Engineer: How does a small helical protein grip a surface made of a helix, exposed strands and charged loops? It has to cover greasy side chains while giving polar groups partners to replace the water they lose. Here the surface belongs to a TonB C-terminal domain-containing protein from Marinobacter similis, and the minibinder has 75 residues.

Target: MASKAQQQSTGRASQERAGGTRGDAKSYFAKLMAWLHQHKDYPPELKKEKVQGVVVIKFSINQRGEVISASIKTGSGHASLDQAALDMLERANPVPPIPEAMARERLTLAIPVEYSLITR

Starting binder: QDDDEYALYKYLLKIYARYLLRAYERAERAEASGDGSLKDAVIDLERKREVLRRMFEIAREFFSEKEFEEFLAQQ

Co-folded model of the target and the binder:
Amino acid sequence: MASKAQQQSTGRASQERAGGTRGDAKSYFAKLMAWLHQHKDYPPELKKEKVQGVVVIKFSINQRGEVISASIKTGSGHASLDQAALDMLERANPVPPIPEAMARERLTLAIPVEYSLITR
Amino acid sequence: QDDDEYALYKYLLKIYARYLLRAYERAERAEASGDGSLKDAVIDLERKREVLRRMFEIAREFFSEKEFEEFLAQQ
Repeated sequence: MASKAQQQSTGRASQERAGGTRGDAKSYFAKLMAWLHQHKDYPPELKKEKVQGVVVIKFSINQRGEVISASIKTGSGHASLDQAALDMLERANPVPPIPEAMARERLTLAIPVEYSLITR
Repeated sequence: QDDDEYALYKYLLKIYARYLLRAYERAERAEASGDGSLKDAVIDLERKREVLRRMFEIAREFFSEKEFEEFLAQQ
């Protein structure tokens, strides 16, 4: 972990610059996005009424992956879709924990959530 | 801290760019096949464009001007 390789500015050894290596962060975010996708449901009543859109949610997580705050950053124009995105996050809570290699106690993220009847 | 968020938004932009490309390919096939499905494919394409646009808006909050220009140059 805290190897002597950081005596020269190698990316993986710069513990003070950022959490972990770029590979660790990329790997975690891939896992996080897959996890959120698994908990995304299109509410049947909204699907039946063909309510579609894109909502941007903003949320914070702690080291254990617990969601400590969440809000709508940019609404879809449909309060029902906005709520569906927040409900998705609640079902996904807790999300995968922040890897210790990233050395973060908290992450605050904003992501778009798309509700579309056309898949693929 | 900015490095982690930068890595996240680069990763997400790549994914959604791929989804946009697939939506373009789907629309091209729908046009070539006659139609019936072209209207839906165009709607899907516009949705993917909207997602990518919102990702760019978010990314500008976390990228320096130089980092953002570098990301755009890769596209």

Analyst: The binder lays two helices across that surface. All structures here are computed, and every gain or loss in binding is a model's estimate of the interface, not a measurement.

Engineer: The starting design is the running best. What happens with Y11→V and I58→V?

Analyst: The pair is predicted to weaken binding. In the binder's first helix, Y11 lies against target F29 and A30, whereas valine touches K26 instead. In the second helix, V58 keeps isoleucine's contacts with target K73 and A110. Position 11 is the likelier cause, though this candidate cannot separate them.

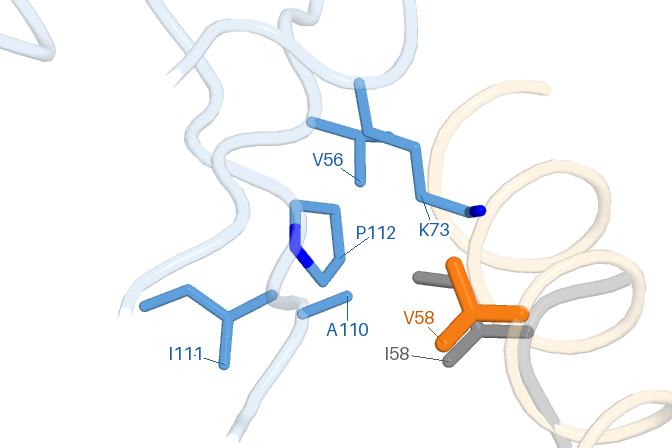
I58→V beside target K73 and A110, with the old side chain gray, the new one orange and target residues blue. Dashes in these pictures mark polar contacts in a single prediction; only those that persist from model to model count as bonds in the text.

Engineer: And I43→F with V51→A?

Analyst: These changes are predicted to weaken binding. Both sit in the second helix. F43 reaches target Q52, where isoleucine has no steady contact, but A51 keeps only target V54 and gives up P112. Binder R47 also leaves Q52, while binder Y16 gains a hydrogen bond to the P112 backbone. Thinner packing at 51 may outweigh the gains.

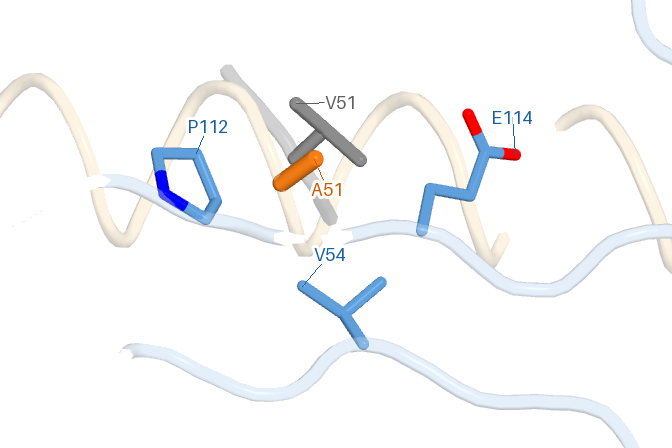
V51→A with target V54, P112 and E114.

Engineer: What about A7→R in the first helix?

Analyst: Predicted binding is essentially unchanged. Alanine only grazes target A25 and F29. Arginine reaches target R22, but that brings positive charges together, so any packing benefit may be cancelled. The change is not kept.

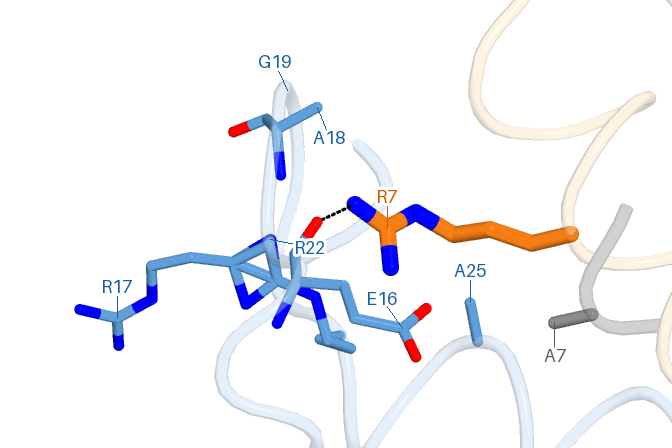
A7→R near target R22 and A25.

Engineer: How does Y11→I with R54→Y fare?

Analyst: It is predicted to weaken binding sharply. Originally, Y11 covers target F29 and A30, and binder R54 rests on target V54, V56 and T74. A rigid ring may fit those strands less well than arginine's flexible chain, but the variant has no reliable placement, so neither change can be singled out.

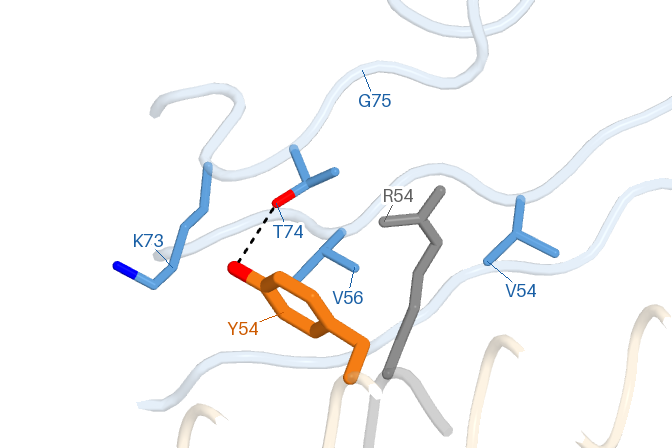
R54→Y by target V54, V56 and T74.

Engineer: Suppose the only change is L8→V.

Analyst: That is predicted to weaken binding greatly. From the first helix, leucine packs against both F29 on the target's helix and L109 on its strand. The valine variant cannot be placed with confidence. Being shorter and branched next to the backbone, valine probably fails to span that hydrophobic patch.

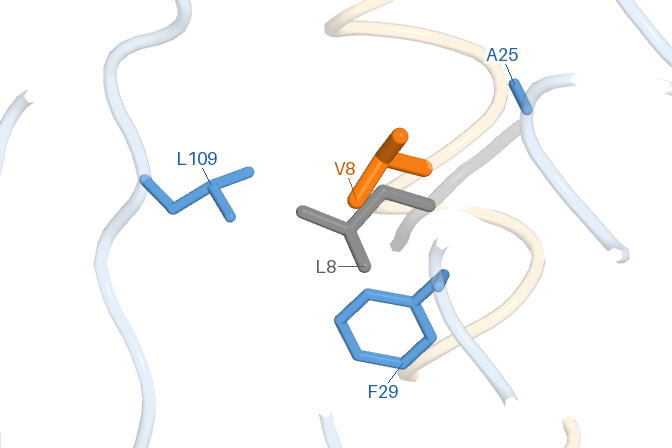
L8→V with target A25, F29 and L109.

Engineer: What does Y9→E do next door?

Analyst: It is predicted to weaken binding severely. Binder Y9 hydrogen-bonds to the backbone of target A110, and with glutamate the model finds no convincing complex. Glutamate is shorter, normally cannot donate a side-chain hydrogen bond, and is costly to bury, any of which could matter against this strand.

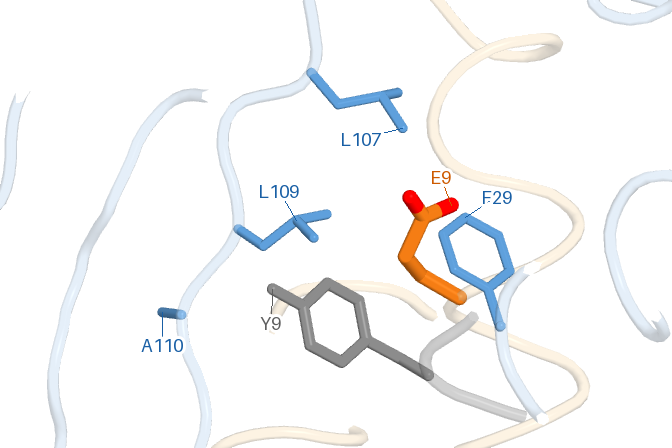
Y9→E near target L109 and A110, with the variant laid onto the earlier design's pose.

Engineer: How about Y11→R?

Analyst: Arginine is predicted to weaken binding by a wide margin. Tyrosine's packing on target F29 and A30 gives way to an uncertain arrangement. I infer that a positive charge suits this nonpolar patch poorly, especially with target K26 nearby.

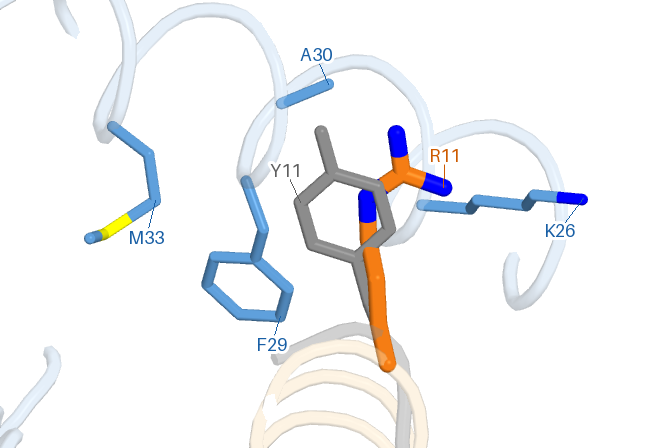
Y11→R beside target K26, F29 and A30.

Engineer: And V51→T?

Analyst: Predicted binding holds about level. Valine packs against target V54 and P112. Threonine has a similar shape and keeps P112, losing V54 but hydrogen-bonding to target E114. Binder Y16 also gains a bond to the P112 backbone. It looks like an even trade of packing for polar contacts, and the running best stays.

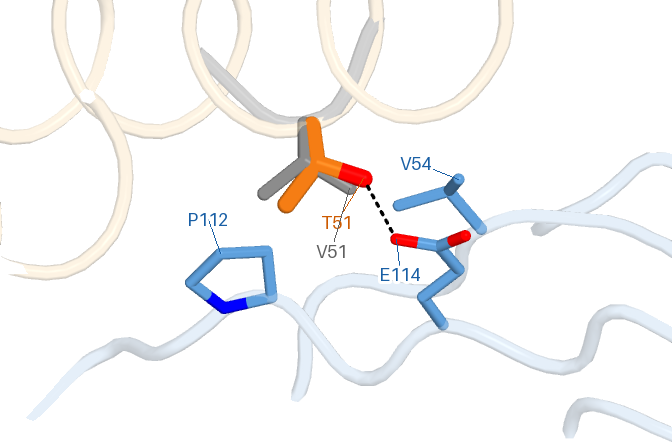
V51→T among target V54, P112 and E114.

Engineer: What does Y11→I do on its own?

Analyst: Alone, it is predicted to weaken binding. Isoleucine touches target K26 instead of F29 and A30. Farther off, binder R26 and R47 lose their packing on target R120 and Q52. Being hydrophobic is apparently not enough, and branching near the backbone may limit reach and strain the helix. The loss is smaller than with R54→Y included, so that change probably adds its own harm.

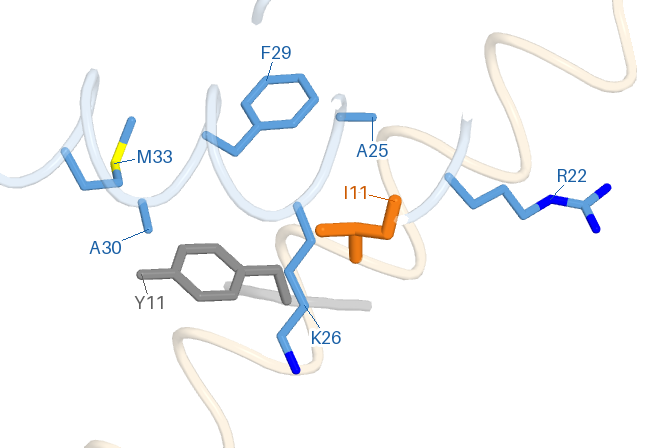
Y11→I along the target helix carrying K26, F29 and A30.

Engineer: Take E5→A with R47→K.

Analyst: Together they are predicted to weaken binding heavily. In the running best, E5 in the first helix forms a salt bridge with target R104, and R47 in the second lies against target Q52. Alanine cannot make that bridge, while lysine at least keeps the charge. That makes E5→A suspect, but the variant's pose is too uncertain to settle it.

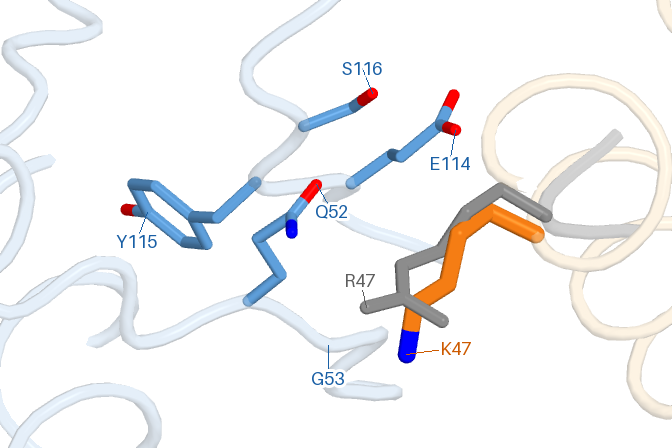
R47→K near target Q52, E114 and S116.

Engineer: What of Q1→E with Y11→V?

Analyst: This candidate is predicted to weaken binding. At the binder's tip, E1 keeps glutamine's packing and backbone hydrogen bond with target R104. V11 retains target F29 and A30 and adds K26, so the contacts don't explain the loss. Still, it matches the other results with valine or isoleucine at 11.

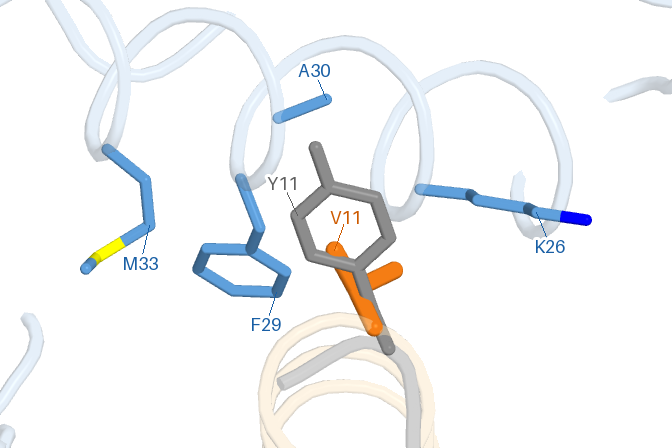
Y11→V with target K26, F29, A30 and M33.

Engineer: What happens with L8→F?

Analyst: Phenylalanine is predicted to strengthen binding. It keeps leucine's contacts with target F29 and L109 and extends to M33 and I111. The larger ring seems to fill the hydrophobic space between the target's helix and strand, which also fits valine's poor showing here. This becomes the running best.

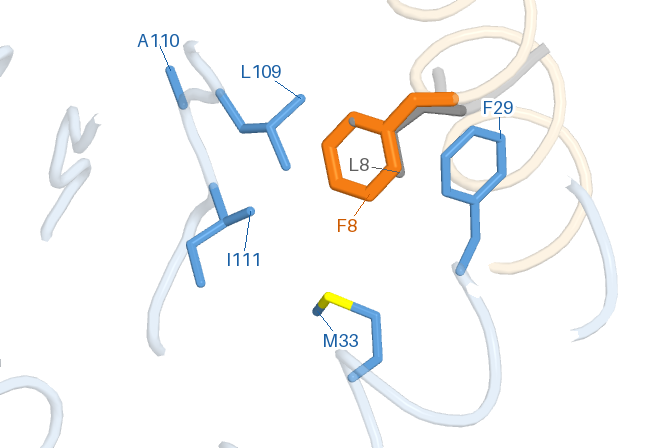
L8→F among target F29, M33, L109 and I111.

Engineer: On that design, what do R47→T and F62→V do?

Analyst: They are predicted to strengthen binding, and both are carried forward. Binder R47 has packing on target Q52 and hydrogen bonds to Q52 and S116, which the smaller threonine exchanges for packing on E114. Loop position 62 has no steady target contact either way. Elsewhere, binder D2 gains a salt bridge with target R104 and binder R26 meets target I118, while binder I58 leaves target V56. The helices may settle better, but neither change can take the credit alone.

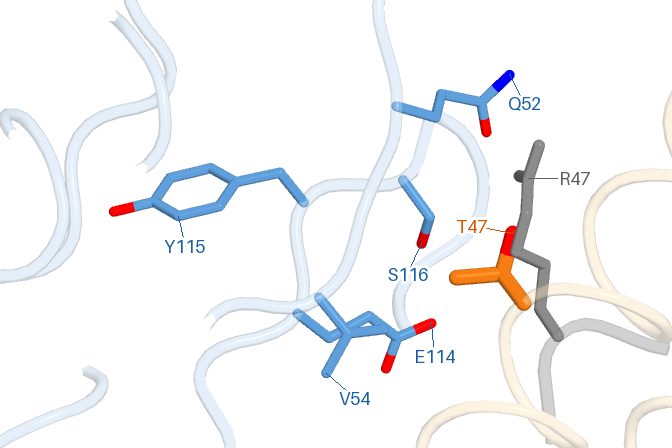
R47→T by target Q52, E114 and S116.

Engineer: And Y16→M with R54→W?

Analyst: The combination is predicted to weaken binding drastically. Y16 in the first helix packs on target P112, and binder R54 on target V56 and T74. No trustworthy pose emerges after the changes. Both candidates with a ring at 54 fare badly, hinting at a poor fit, though losing the tyrosine could matter just as much.

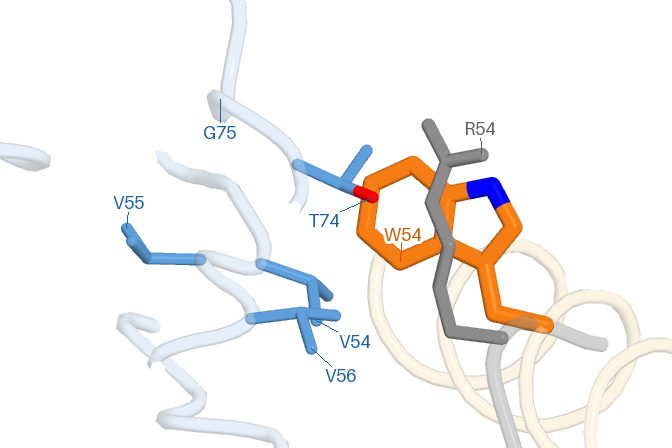
R54→W near target V56 and T74, with the variant laid onto the earlier design's pose.

Engineer: How does Y11→M with R26→Y compare?

Analyst: Predicted binding hardly moves, so neither is kept. Here Y11 touches target K26, F29 and A30. Methionine keeps only F29, which binder D4 now meets too. Farther along the first helix, Y26 merely brushes target I118 and lacks arginine's hydrogen bond to the R120 backbone. Unless the changes offset each other, that bond seems dispensable and an unbranched, nonpolar chain acceptable at 11.

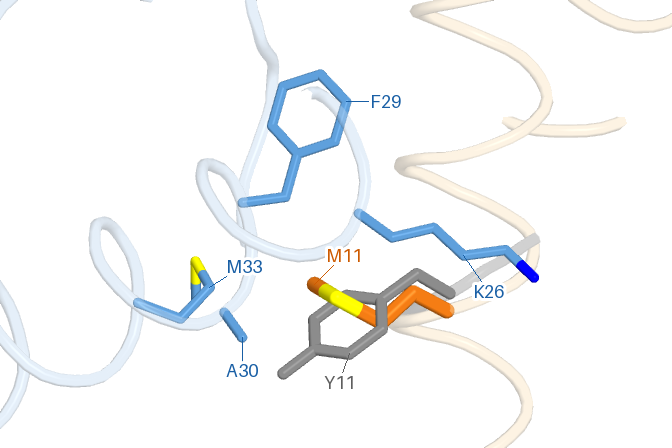
Y11→M beside target K26, F29 and A30.

Engineer: What about A7→V with D44→L?

Analyst: These are predicted to weaken binding markedly. V7 loses alanine's faint touch on target F29. In the second helix, L44 keeps aspartate's packing on target I118 and removes a negative charge near target E114, which sounds helpful. Yet the binder shifts, breaking binder D2's salt bridge with target R104 and binder R26's contact with I118. Either change could drive that shift.

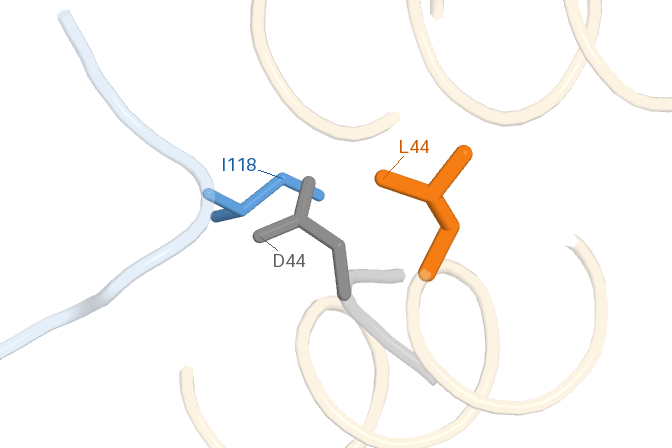
D44→L beside target I118, with the old binder laid onto the new pose.

Engineer: And A7→W with V51→T?

Analyst: This pair is predicted to strengthen binding, making it the running best. Where alanine only skims target F29, tryptophan packs on target K26, which binder Y11 releases. T51 keeps valine's packing on target V54 and P112, and its contact with E114 becomes a hydrogen bond. Binder D44 gains a bond to target S116, and binder D4 and I58 meet target F29 and V56, though binder D2's salt bridge goes. A broad ring suits lysine's hydrocarbon stem, but V51→T has been neutral alone only in the starting design, so the credit stays shared.

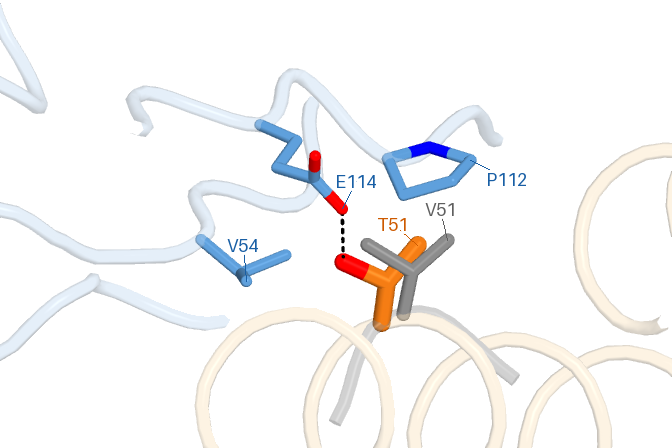
V51→T with target V54, P112 and E114.

Engineer: What does Y11→M with A41→V do there?

Analyst: It leaves predicted binding about the same. Methionine touches target F29 in place of tyrosine's contact with A30, again suggesting that it is tolerated. In the second helix, valine at 41 only grazes target I118, as alanine does. Neither change is adopted.

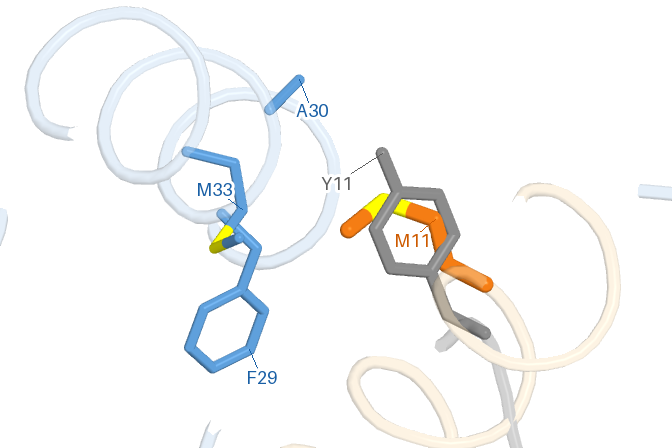
Y11→M by target F29, A30 and M33.

Engineer: And R26→P?

Analyst: Proline is predicted to weaken binding. Binder R26's packing on target I118 and bond to the R120 backbone both vanish. In the second helix, D40 loses its salt bridge with target K50, and K48 loses packing on target E114 and a bond to the I118 backbone. Since the candidate with tyrosine at 26 holds level, proline's disruption of the helix is a likelier cause than arginine's absence.

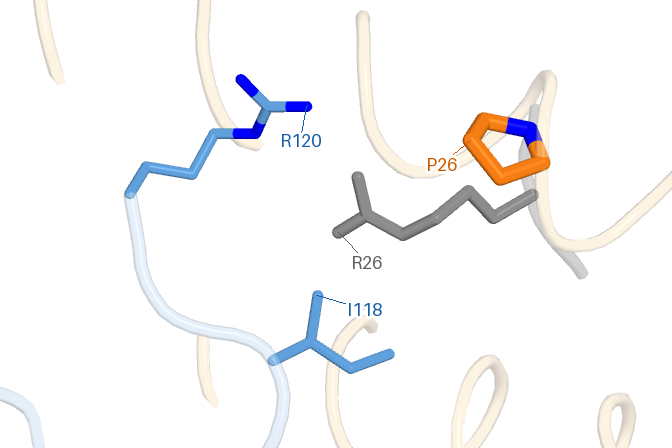
R26→P near target I118 and R120.

Engineer: Which design comes out best overall?

Analyst: The one carrying A7→W, L8→F, R47→T, V51→T and F62→V. It is predicted to bind far more strongly than the start, with a confidently modelled interface.

Final binder: QDDDEYWFYKYLLKIYARYLLRAYERAERAEASGDGSLKDAVIDLETKRETLRRMFEIAREVFSEKEFEEFLAQQ

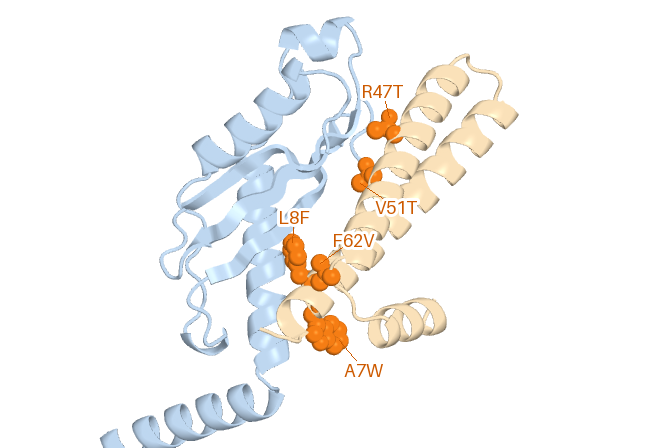
The whole final complex, with the target pale blue, the binder pale orange and side chains that differ from the start as orange spheres.

Engineer: So what does this target want from a binder?

Analyst: The predictions most clearly favor a large hydrophobic side chain at binder position 8, where phenylalanine meets target F29, M33, L109 and I111. They also favor keeping Y9 for its bond to the target's A110 backbone, and tyrosine or methionine at 11 against the target's helix. The best design adds tryptophan at 7 over target K26 and threonines at 47 and 51 by target E114, although these arrive in paired changes.

It retains binder D4 and E5 opposite target R104, Y16 on target P112, D44 bonded to target S116, and R54 across target V56 and T74, none tested alone. The predictions disfavor valine at 8, glutamate at 9, valine, isoleucine or arginine at 11, and proline at 26. On less direct evidence, they also argue against aromatic rings at 54.